# Nanobody variants against a barstar domain-containing protein

The target was a barstar (barnase inhibitor) domain-containing protein from Micromonospora.

Target sequence, possibly a single domain: MVDEHAGRVPDWLIVCHDGDLDVSGAVVLAGATTRTRAGFFAALASVLALPAYLGETWDALSDVLRDRLDAGPLTVLITDAGQLLVDEPSDQHGLLLAVLGDLATSAPHPLRVVLNETAPS

Starting nanobody, numbered sequentially along the chain: EVQLVESGGGLVQPGRSLTLSCAASGFPDPDAAMGWYRQAPGKQRELVAAIGSTMATYADSVKGRFTISRDNAKNSIYLQMNSLRPEDTALYYCARFDFEGSIFTIVWGQGTQVTVSS

Here is the predicted structure of the unmutated complex.
């Protein structure tokens, strides 16, 4: 097992470049819907049937996903993940990782996140 | 080479305050999010706080007591820790969240020890 970039990638986060990827049981977000923070929250709220009053802060996301993870494991697949938060300032990716990482290590059931990115041309 | 250098750890009594600093160098994106994590012996490393350009997030256990801040001119982040408790005893790590070539990684510092004991 070589851990070059994998040694820096958290265990709960899987980054792939596989156009045929199918992850059984995952909720799926289309990357095109996730270009902004608001879009990402809306897409996630839709697939998880979250309350309409979900705030658009990273703290609000953390609270809602923690409640979801109390009920069982969650795997999220983001297709075309090069689109994720691409219309936001670069720091928003890091804040997302911080929130998801905290959930993955502190919640009672496992969180897995799969980012399926288009291979560079 | 990229580096994160933490400082400011030490031994303090409960109820006292301490400020941690983390200087970053060699990173191409000065605006990437950074944060503080901590790990007590026998426990998992856990998030304490993270900060982007305008937004911060905190673990529930430290909200109201700890404040993360950022000085972009010095490529540094700080953690102001007030009302320290024995359970805050841990090795505190600076972290930087890199997004490069569509790859998410966390770069860690070497850590600074904080010990809170009476």
């Amino acid at each position: 097992m070589v851990d070059e970039h994998a040694g820096r990638v958290p265990d709960w986060l899987i980054v792939c470049h596989d156009g045929d990827l199918d992850v059984s049981g995952a909720v799926v977000l289309a990357g095109a819907t996730t270009r902004t923070r608001a879009g990402f929250f809306a897409a996630l709220a839709s697939v998880l049937a979250l309350p309409a009053y979900l705030g658009e802060t990273w703290d609000a996301l953390s609270d809602v996903l923690r409640d979801r993870l109390d009920a069982g494991p969650l795997t999220v697949l983001i297709t075309d993940a090069g689109q994720l938060l691409v219309d936001e300032p670069s720091d928003q990716h890091g804040l997302l990782l911080a929130v998801l990482g905290d959930l993955a290590t502190s919640a009672p059931h496992p969180l897995r996140v799969v980012l399926n990115e288009t291979a560079p041309s | 080479e990229v580096q994160l250098v933490e400082s400011g750890g030490g031994l303090v009594q409960p109820g006292r305050s301490l400020t941690l600093s983390c200087a970053a160098s060699g990173f191409p994106d000065p605006d990437a999010a950074m944060g503080w994590y901590r790990q007590a012996p026998g426990k998992q490393r856990e998030l304490v706080a993270a900060i982007g350009s305008t937004m911060a997030t905190y673990a529930d256990s430290v909200k109201g007591r700890f404040t993360i801040s950022r000085d972009n001119a010095k490529n540094s982040i700080y953690l102001q820790m007030n009302s320290l408790r024995p359970e805050d005893t841990a090795l505190y790590y600076c972290a930087r969240f890199d997004f490069e070539g569509s790859i998410f990684t966390i770069v860690w510092g070497q850590g600074t020890q904080v010990t809170v004991s009476s």

All structures and effects on binding described here were computed, not measured.

## Leucine in place of Ala33

The starting nanobody served as the first reference. Its Ala33, in CDR1, packed against target residues Asp91, Gly94 and Leu95. With leucine in its place, predicted affinity decreased sharply. No reliable bound arrangement emerged, suggesting that the space against this target helix was too small for leucine.

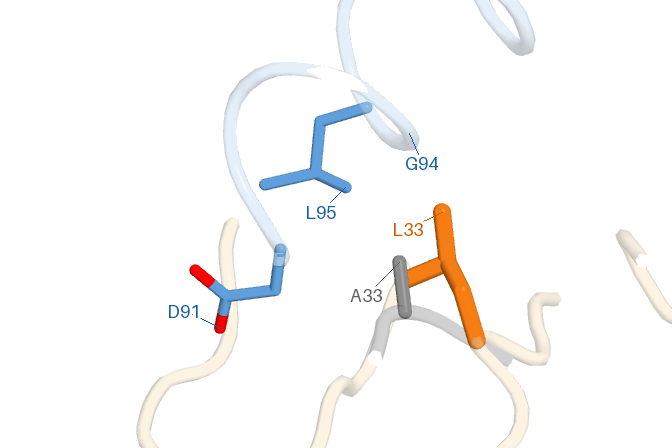
Leucine in place of Ala33 near target Asp91, Gly94 and Leu95, with the old side chain gray, the new one orange and target residues blue. In every panel, a dashed line is a polar contact in that particular model; the discussion ignores those that don't recur across predictions.

## Histidine in place of Ala33

The next variant put histidine in place of Ala33, again facing target Asp91, Gly94 and Leu95. The mutation was expected to reduce affinity greatly. The complex could not be modelled with confidence; a rigid, polar ring probably did not fit where a methyl group had sat.

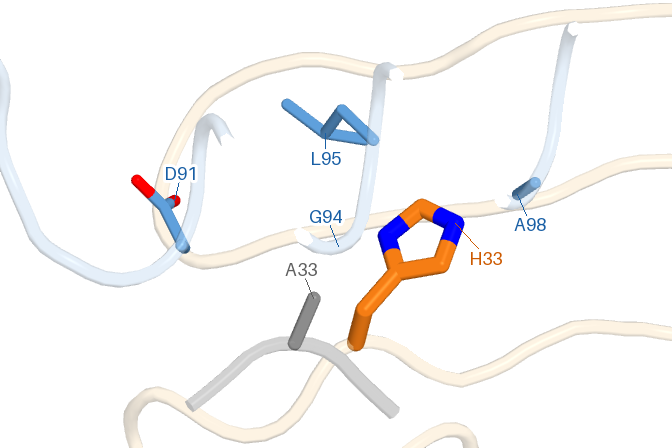
Histidine in place of Ala33, with target Asp91, Gly94, Leu95 and Ala98.

## Asparagine in place of Ser53

Ser53, in CDR2, hydrogen-bonded to target Asp91 through both backbone and side chain. Asparagine in its place increased predicted affinity, and this variant became the reference.

Asn53 kept only the backbone bond, but nearby binder residues gained contacts: Met55 with target Arg37, Thr57 with target Val99, and the Tyr58 backbone with target Asp59. The benefit may have come from better seating of the whole loop.

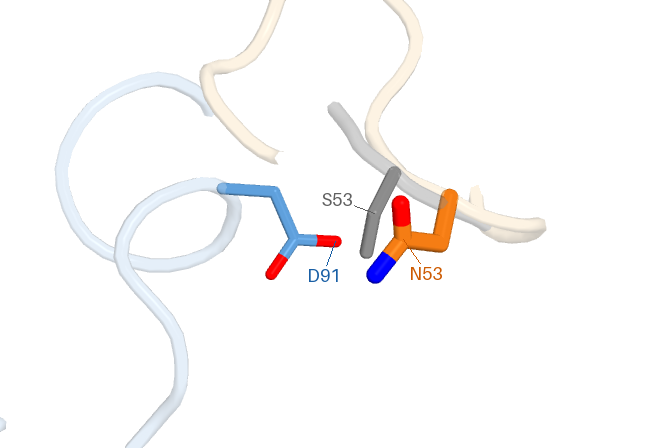
Asparagine in place of Ser53, beside target Asp91.

## Isoleucine in place of Ala33 and valine in place of Ile51

One variant combined isoleucine in place of Ala33, which now rested on target Asp91 and Gly94, with valine in place of Ile51, a CDR2 residue grazing target Leu95. Predicted affinity fell steeply, and the binding mode became uncertain. The mutations were not tested separately, although crowding at position 33 would agree with the leucine and histidine results.

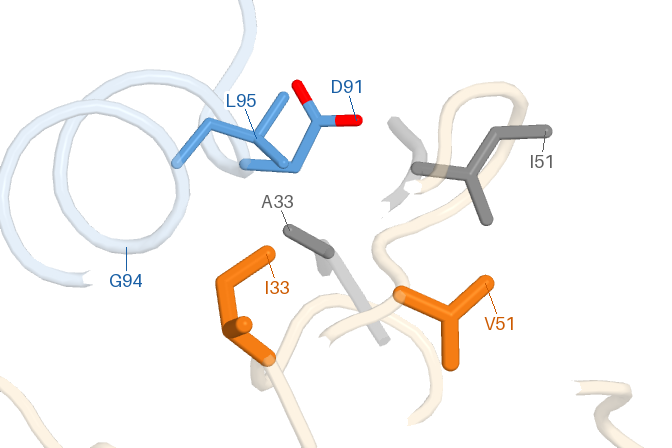
Isoleucine in place of Ala33 and valine in place of Ile51, with target Asp91, Gly94 and Leu95.

## Threonine in place of Phe97

The ring of Phe97, in CDR3, lay against target Gly94 and Ala98. Threonine in its place decreased predicted affinity. Thr97 only brushed target Gly94 and Leu97, and a new contact between binder Phe99 and target Leu115 did not compensate. Small residues a helical turn apart leave a shallow surface, which a broad ring probably covered better than a short, polar side chain.

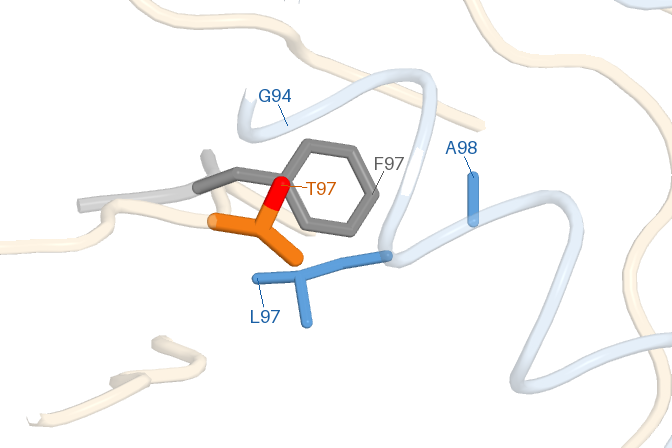
Threonine in place of Phe97, with target Gly94, Leu97 and Ala98.

## Isoleucine in place of Ala50

Ala50, in CDR2, made only glancing contact with target Leu95 and Ala98. Putting isoleucine in its place brought a large decrease in predicted affinity. No dependable model of the complex resulted. Light contact evidently did not imply spare room, and the branched side chain may have held the helix away from the binder.

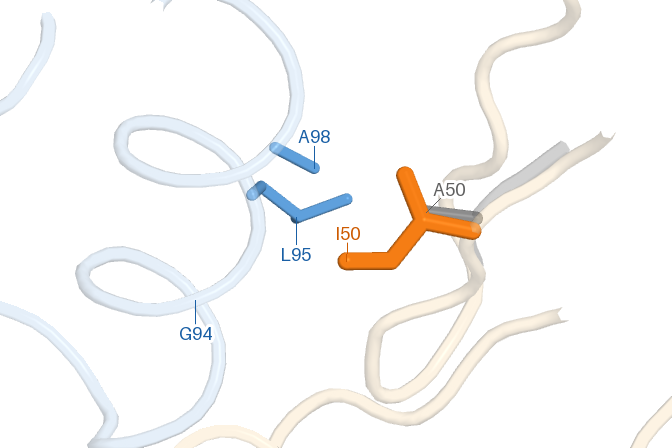
Isoleucine in place of Ala50, with target Gly94, Leu95 and Ala98.

## Isoleucine in place of Thr57

Thr57, in CDR2, hydrogen-bonded to target Asp59 and leaned on target Val99. Isoleucine in its place left predicted affinity essentially unchanged, and threonine was retained.

Ile57 packed against target Ala98 instead. Binder Leu47 lost its contact with that alanine, binder Met55 its contact with the target's Thr57, and binder Tyr58 its bond to target Asp59. Added nonpolar burial may have offset these losses.

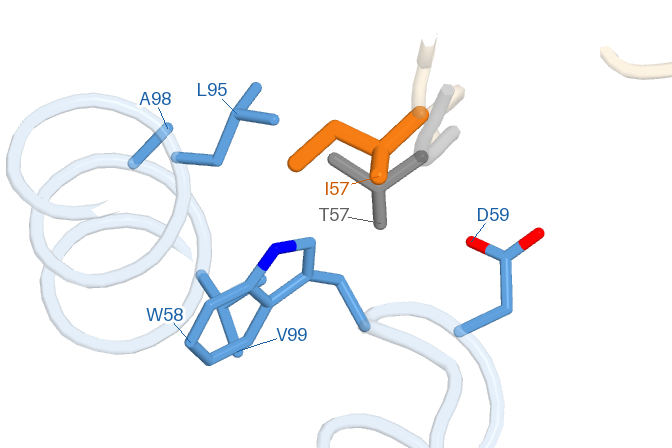
Isoleucine in place of binder Thr57, with target Asp59, Ala98 and Val99.

## Arginine in place of Thr57

Arginine was then tried in place of binder Thr57, the partner of target Asp59 and Val99. Predicted affinity decreased.

Arg57 formed a salt bridge with target Asp59, hydrogen-bonded to target Ser62 and still touched Val99, while binder Asp60 no longer lay near the like charge of target Asp63. However, the Tyr58 backbone bond and the contact of Met55 with target Thr57 disappeared. Isoleucine had lost these too, so the contacts alone did not explain the decrease. Immobilizing and desolvating a long, charged side chain may have been costly.

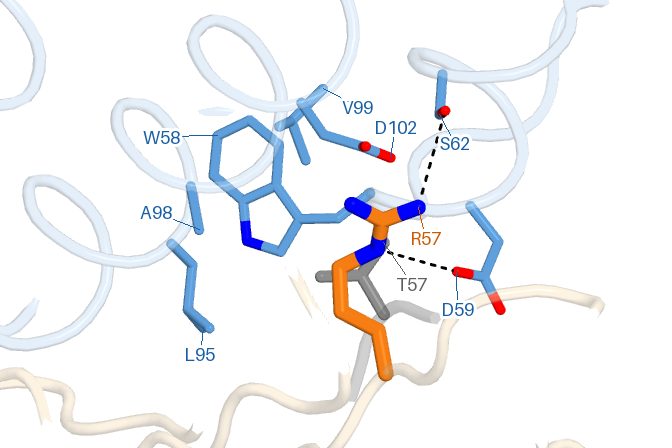
Arginine in place of binder Thr57, with target Asp59, Ser62 and Val99.

## Lysine in place of Ala33

Lysine in place of Ala33 introduced a positive charge where the methyl group had met target Asp91 and Gly94. This was expected to reduce affinity severely. The nanobody could not be placed reliably on the target. Any attraction to Asp91 was apparently outweighed by added bulk, the feature shared by every replacement here.

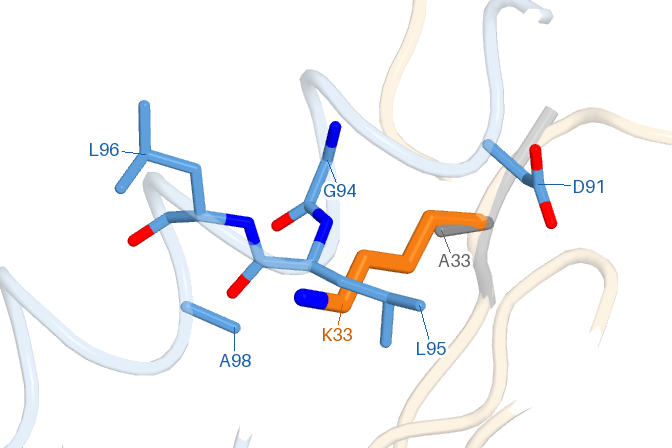
Lysine in place of Ala33, superimposed on the earlier design's pose, with target Asp91, Gly94 and Leu95.

## Tryptophan in place of Ile106

Ile106, in CDR3, skimmed His5 and Ala6 near the target's amino terminus. With tryptophan in its place, predicted affinity went down. The indole reached target Pro10, but binder Phe97 lost contact with target Ala98, as did binder Thr105 with target Gly7. Accommodating the ring may have shifted CDR3.

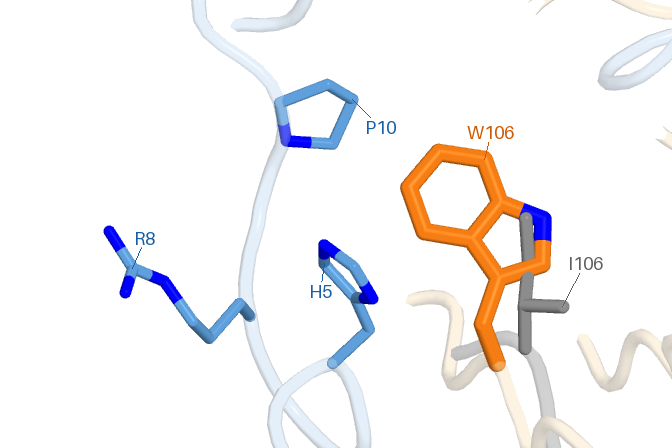
Tryptophan in place of Ile106, with target His5, Arg8 and Pro10.

## Tyrosine in place of Ile106

Tyrosine in place of Ile106 altered the same light contact with target His5 and Ala6. The result was a decrease in predicted affinity. Tyr106 found no consistent partner on the target, suggesting that a compact aliphatic group suited the position better than an aromatic ring.

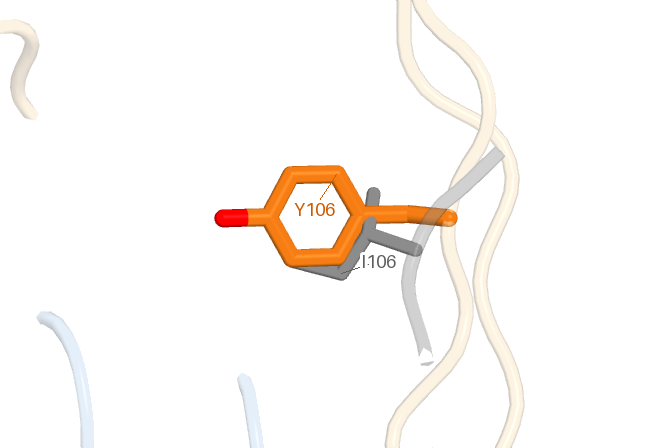
Tyrosine in place of Ile106, with no target residue near enough to be drawn.

## Glutamate in place of Met55

Met55, in CDR2, packed against target Arg37, Thr57 and Trp58. Glutamate in its place was expected to enhance affinity, and it joined Asn53 in the reference.

Glu55 preserved the packing against target Thr57 and Trp58, formed a salt bridge with Arg37 and hydrogen-bonded to the Trp58 backbone. Its methylene groups probably stood in for those of methionine, while the carboxylate supplied polar interactions that a thioether could not match.

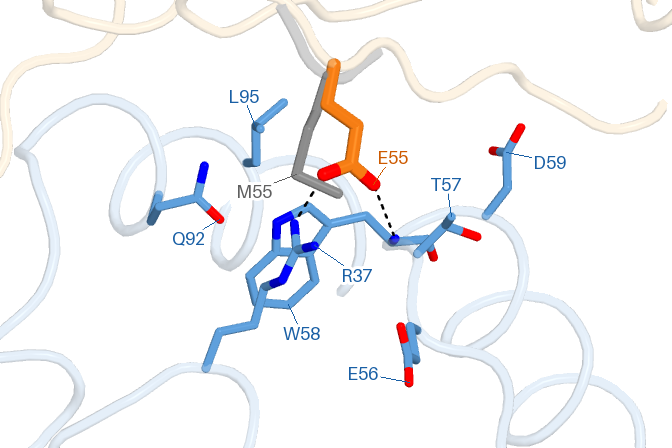
Glutamate in place of Met55, with target Arg37, Thr57 and Trp58.

## Leucine in place of Ser102 and histidine in place of Phe104

Two CDR3 mutations came together: leucine in place of Ser102, which scarcely reached target Val15 and Glu117, and histidine in place of Phe104, which rested on target Leu97. Predicted affinity increased, and both were carried into the reference.

Leu102 packed against target Val15, Ala81, Leu115 and Glu117, and His104 against target Leu13 and Leu97. The backbone of binder Asp31 gained a hydrogen bond to target Ser90, and binder Ile106 settled onto Leu97. Leucine's coverage of a largely hydrophobic patch offered a plausible explanation, but neither mutation could be credited alone.

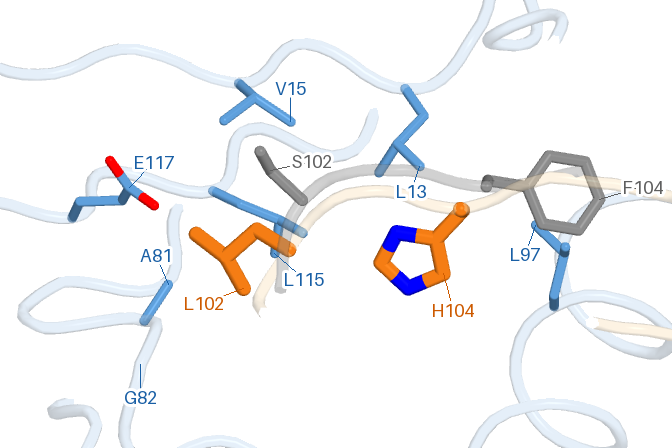
Leucine in place of Ser102 and histidine in place of Phe104, with target Leu13, Val15, Ala81, Leu97, Leu115 and Glu117.

## Tyrosine in place of Ile106, alongside Leu102 and His104

With Ile106 now lying against target Leu97, tyrosine was tried in its place again. This variant had lower predicted affinity than the reference.

Tyr106 touched target Pro10 and Leu97 and made a main-chain hydrogen bond with target Gly7. Elsewhere, binder Asp31 lost its backbone bonds to target Ser90 and Asp91, and binder Thr57 parted from target Val99. The local gains seemed to come at the expense of the other loops.

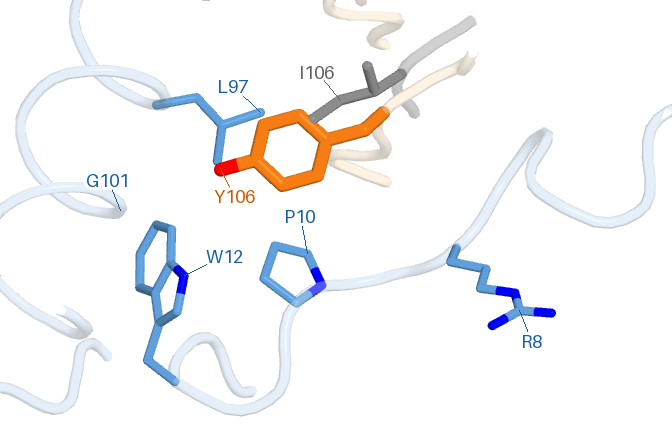
Tyrosine in place of Ile106, with target Arg8, Pro10 and Leu97.

## Valine in place of Asn53

Binder Asn53 packed against target Asp91 and bonded to it through the backbone. Valine in its place made no appreciable difference to predicted affinity, so asparagine stayed.

Val53 kept both interactions, although the Asp31 backbone bonds and the contact of Leu102 with target Leu115 were lost. The amide thus appeared dispensable, whereas the backbone bond to Asp91 persisted with serine, asparagine and valine alike.

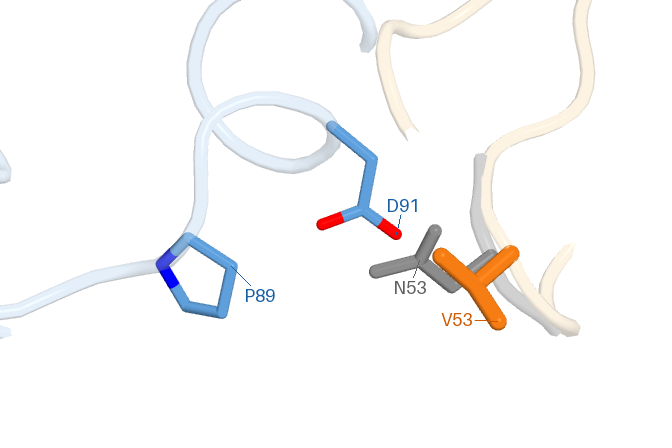
Valine in place of Asn53, with target Pro89 and Asp91.

## Tryptophan in place of His104

Binder His104 lay against target Leu13 and Leu97. Predicted affinity held about level with tryptophan in its place, and the reference was kept. Trp104 remained on Leu97 and exchanged Leu13 for target Pro10, probably trading one nonpolar contact for another of similar value.

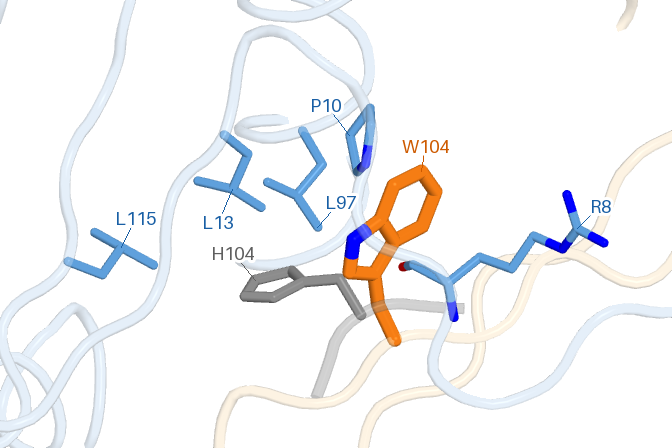
Tryptophan in place of His104, with target Pro10, Leu13 and Leu97.

## Tyrosine in place of Phe99

Phe99, in CDR3, contacted target His93, Gly94 and Leu97. Tyrosine in its place was expected to leave affinity much the same and was not adopted. Tyr99 retained only His93, and binder Leu102 lost contact with target Leu115. The contacts did not explain why these losses were tolerated.

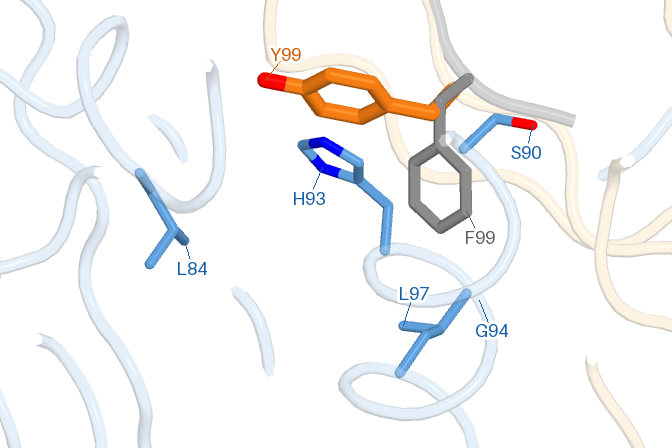
Tyrosine in place of Phe99, with target His93, Gly94 and Leu97.

## The final design and the target's preferences

The best design carried asparagine in place of Ser53, glutamate in place of Met55, leucine in place of Ser102 and histidine in place of Phe104. Its predicted affinity was far higher than that of the starting nanobody, and its interface was modelled with confidence.

Final sequence: EVQLVESGGGLVQPGRSLTLSCAASGFPDPDAAMGWYRQAPGKQRELVAAIGNTEATYADSVKGRFTISRDNAKNSIYLQMNSLRPEDTALYYCARFDFEGLIHTIVWGQGTQVTVSS

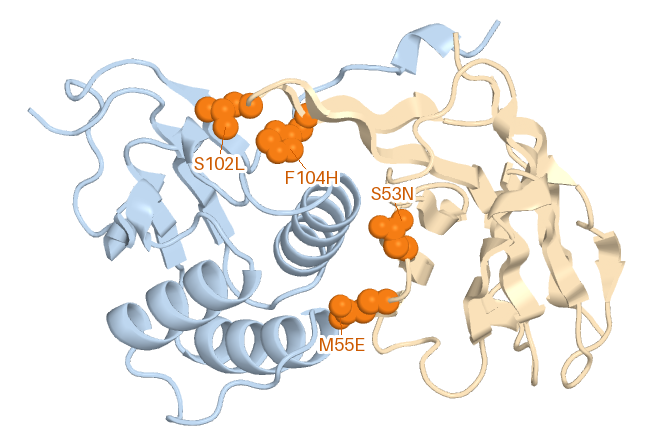
The whole final complex, with the target pale blue, the binder pale orange and the side chains that differ from the start as orange spheres.

The predictions favored a close fit to the target helix running through Asp91, Gly94, Leu97 and Ala98. That meant alanine at binder positions 33 and 50, phenylalanine at 97, and phenylalanine or tyrosine at 99.

In CDR2, they favored asparagine or valine at 53, with the backbone bonded to target Asp91, and glutamate at 55, paired with target Arg37. Threonine and isoleucine served about equally at 57. In CDR3, leucine at 102, facing target Val15 and Leu115, was favored jointly with histidine at 104, where tryptophan was also tolerated. Isoleucine was preferred at 106.

The predictions argued most strongly against bulk at binder positions 33 and 50, and also against threonine at 97, arginine at 57 and large aromatic rings at 106. A new salt bridge or hydrogen bond did not by itself ensure higher predicted affinity; the favored mutations added contacts while leaving the rest of the interface in place.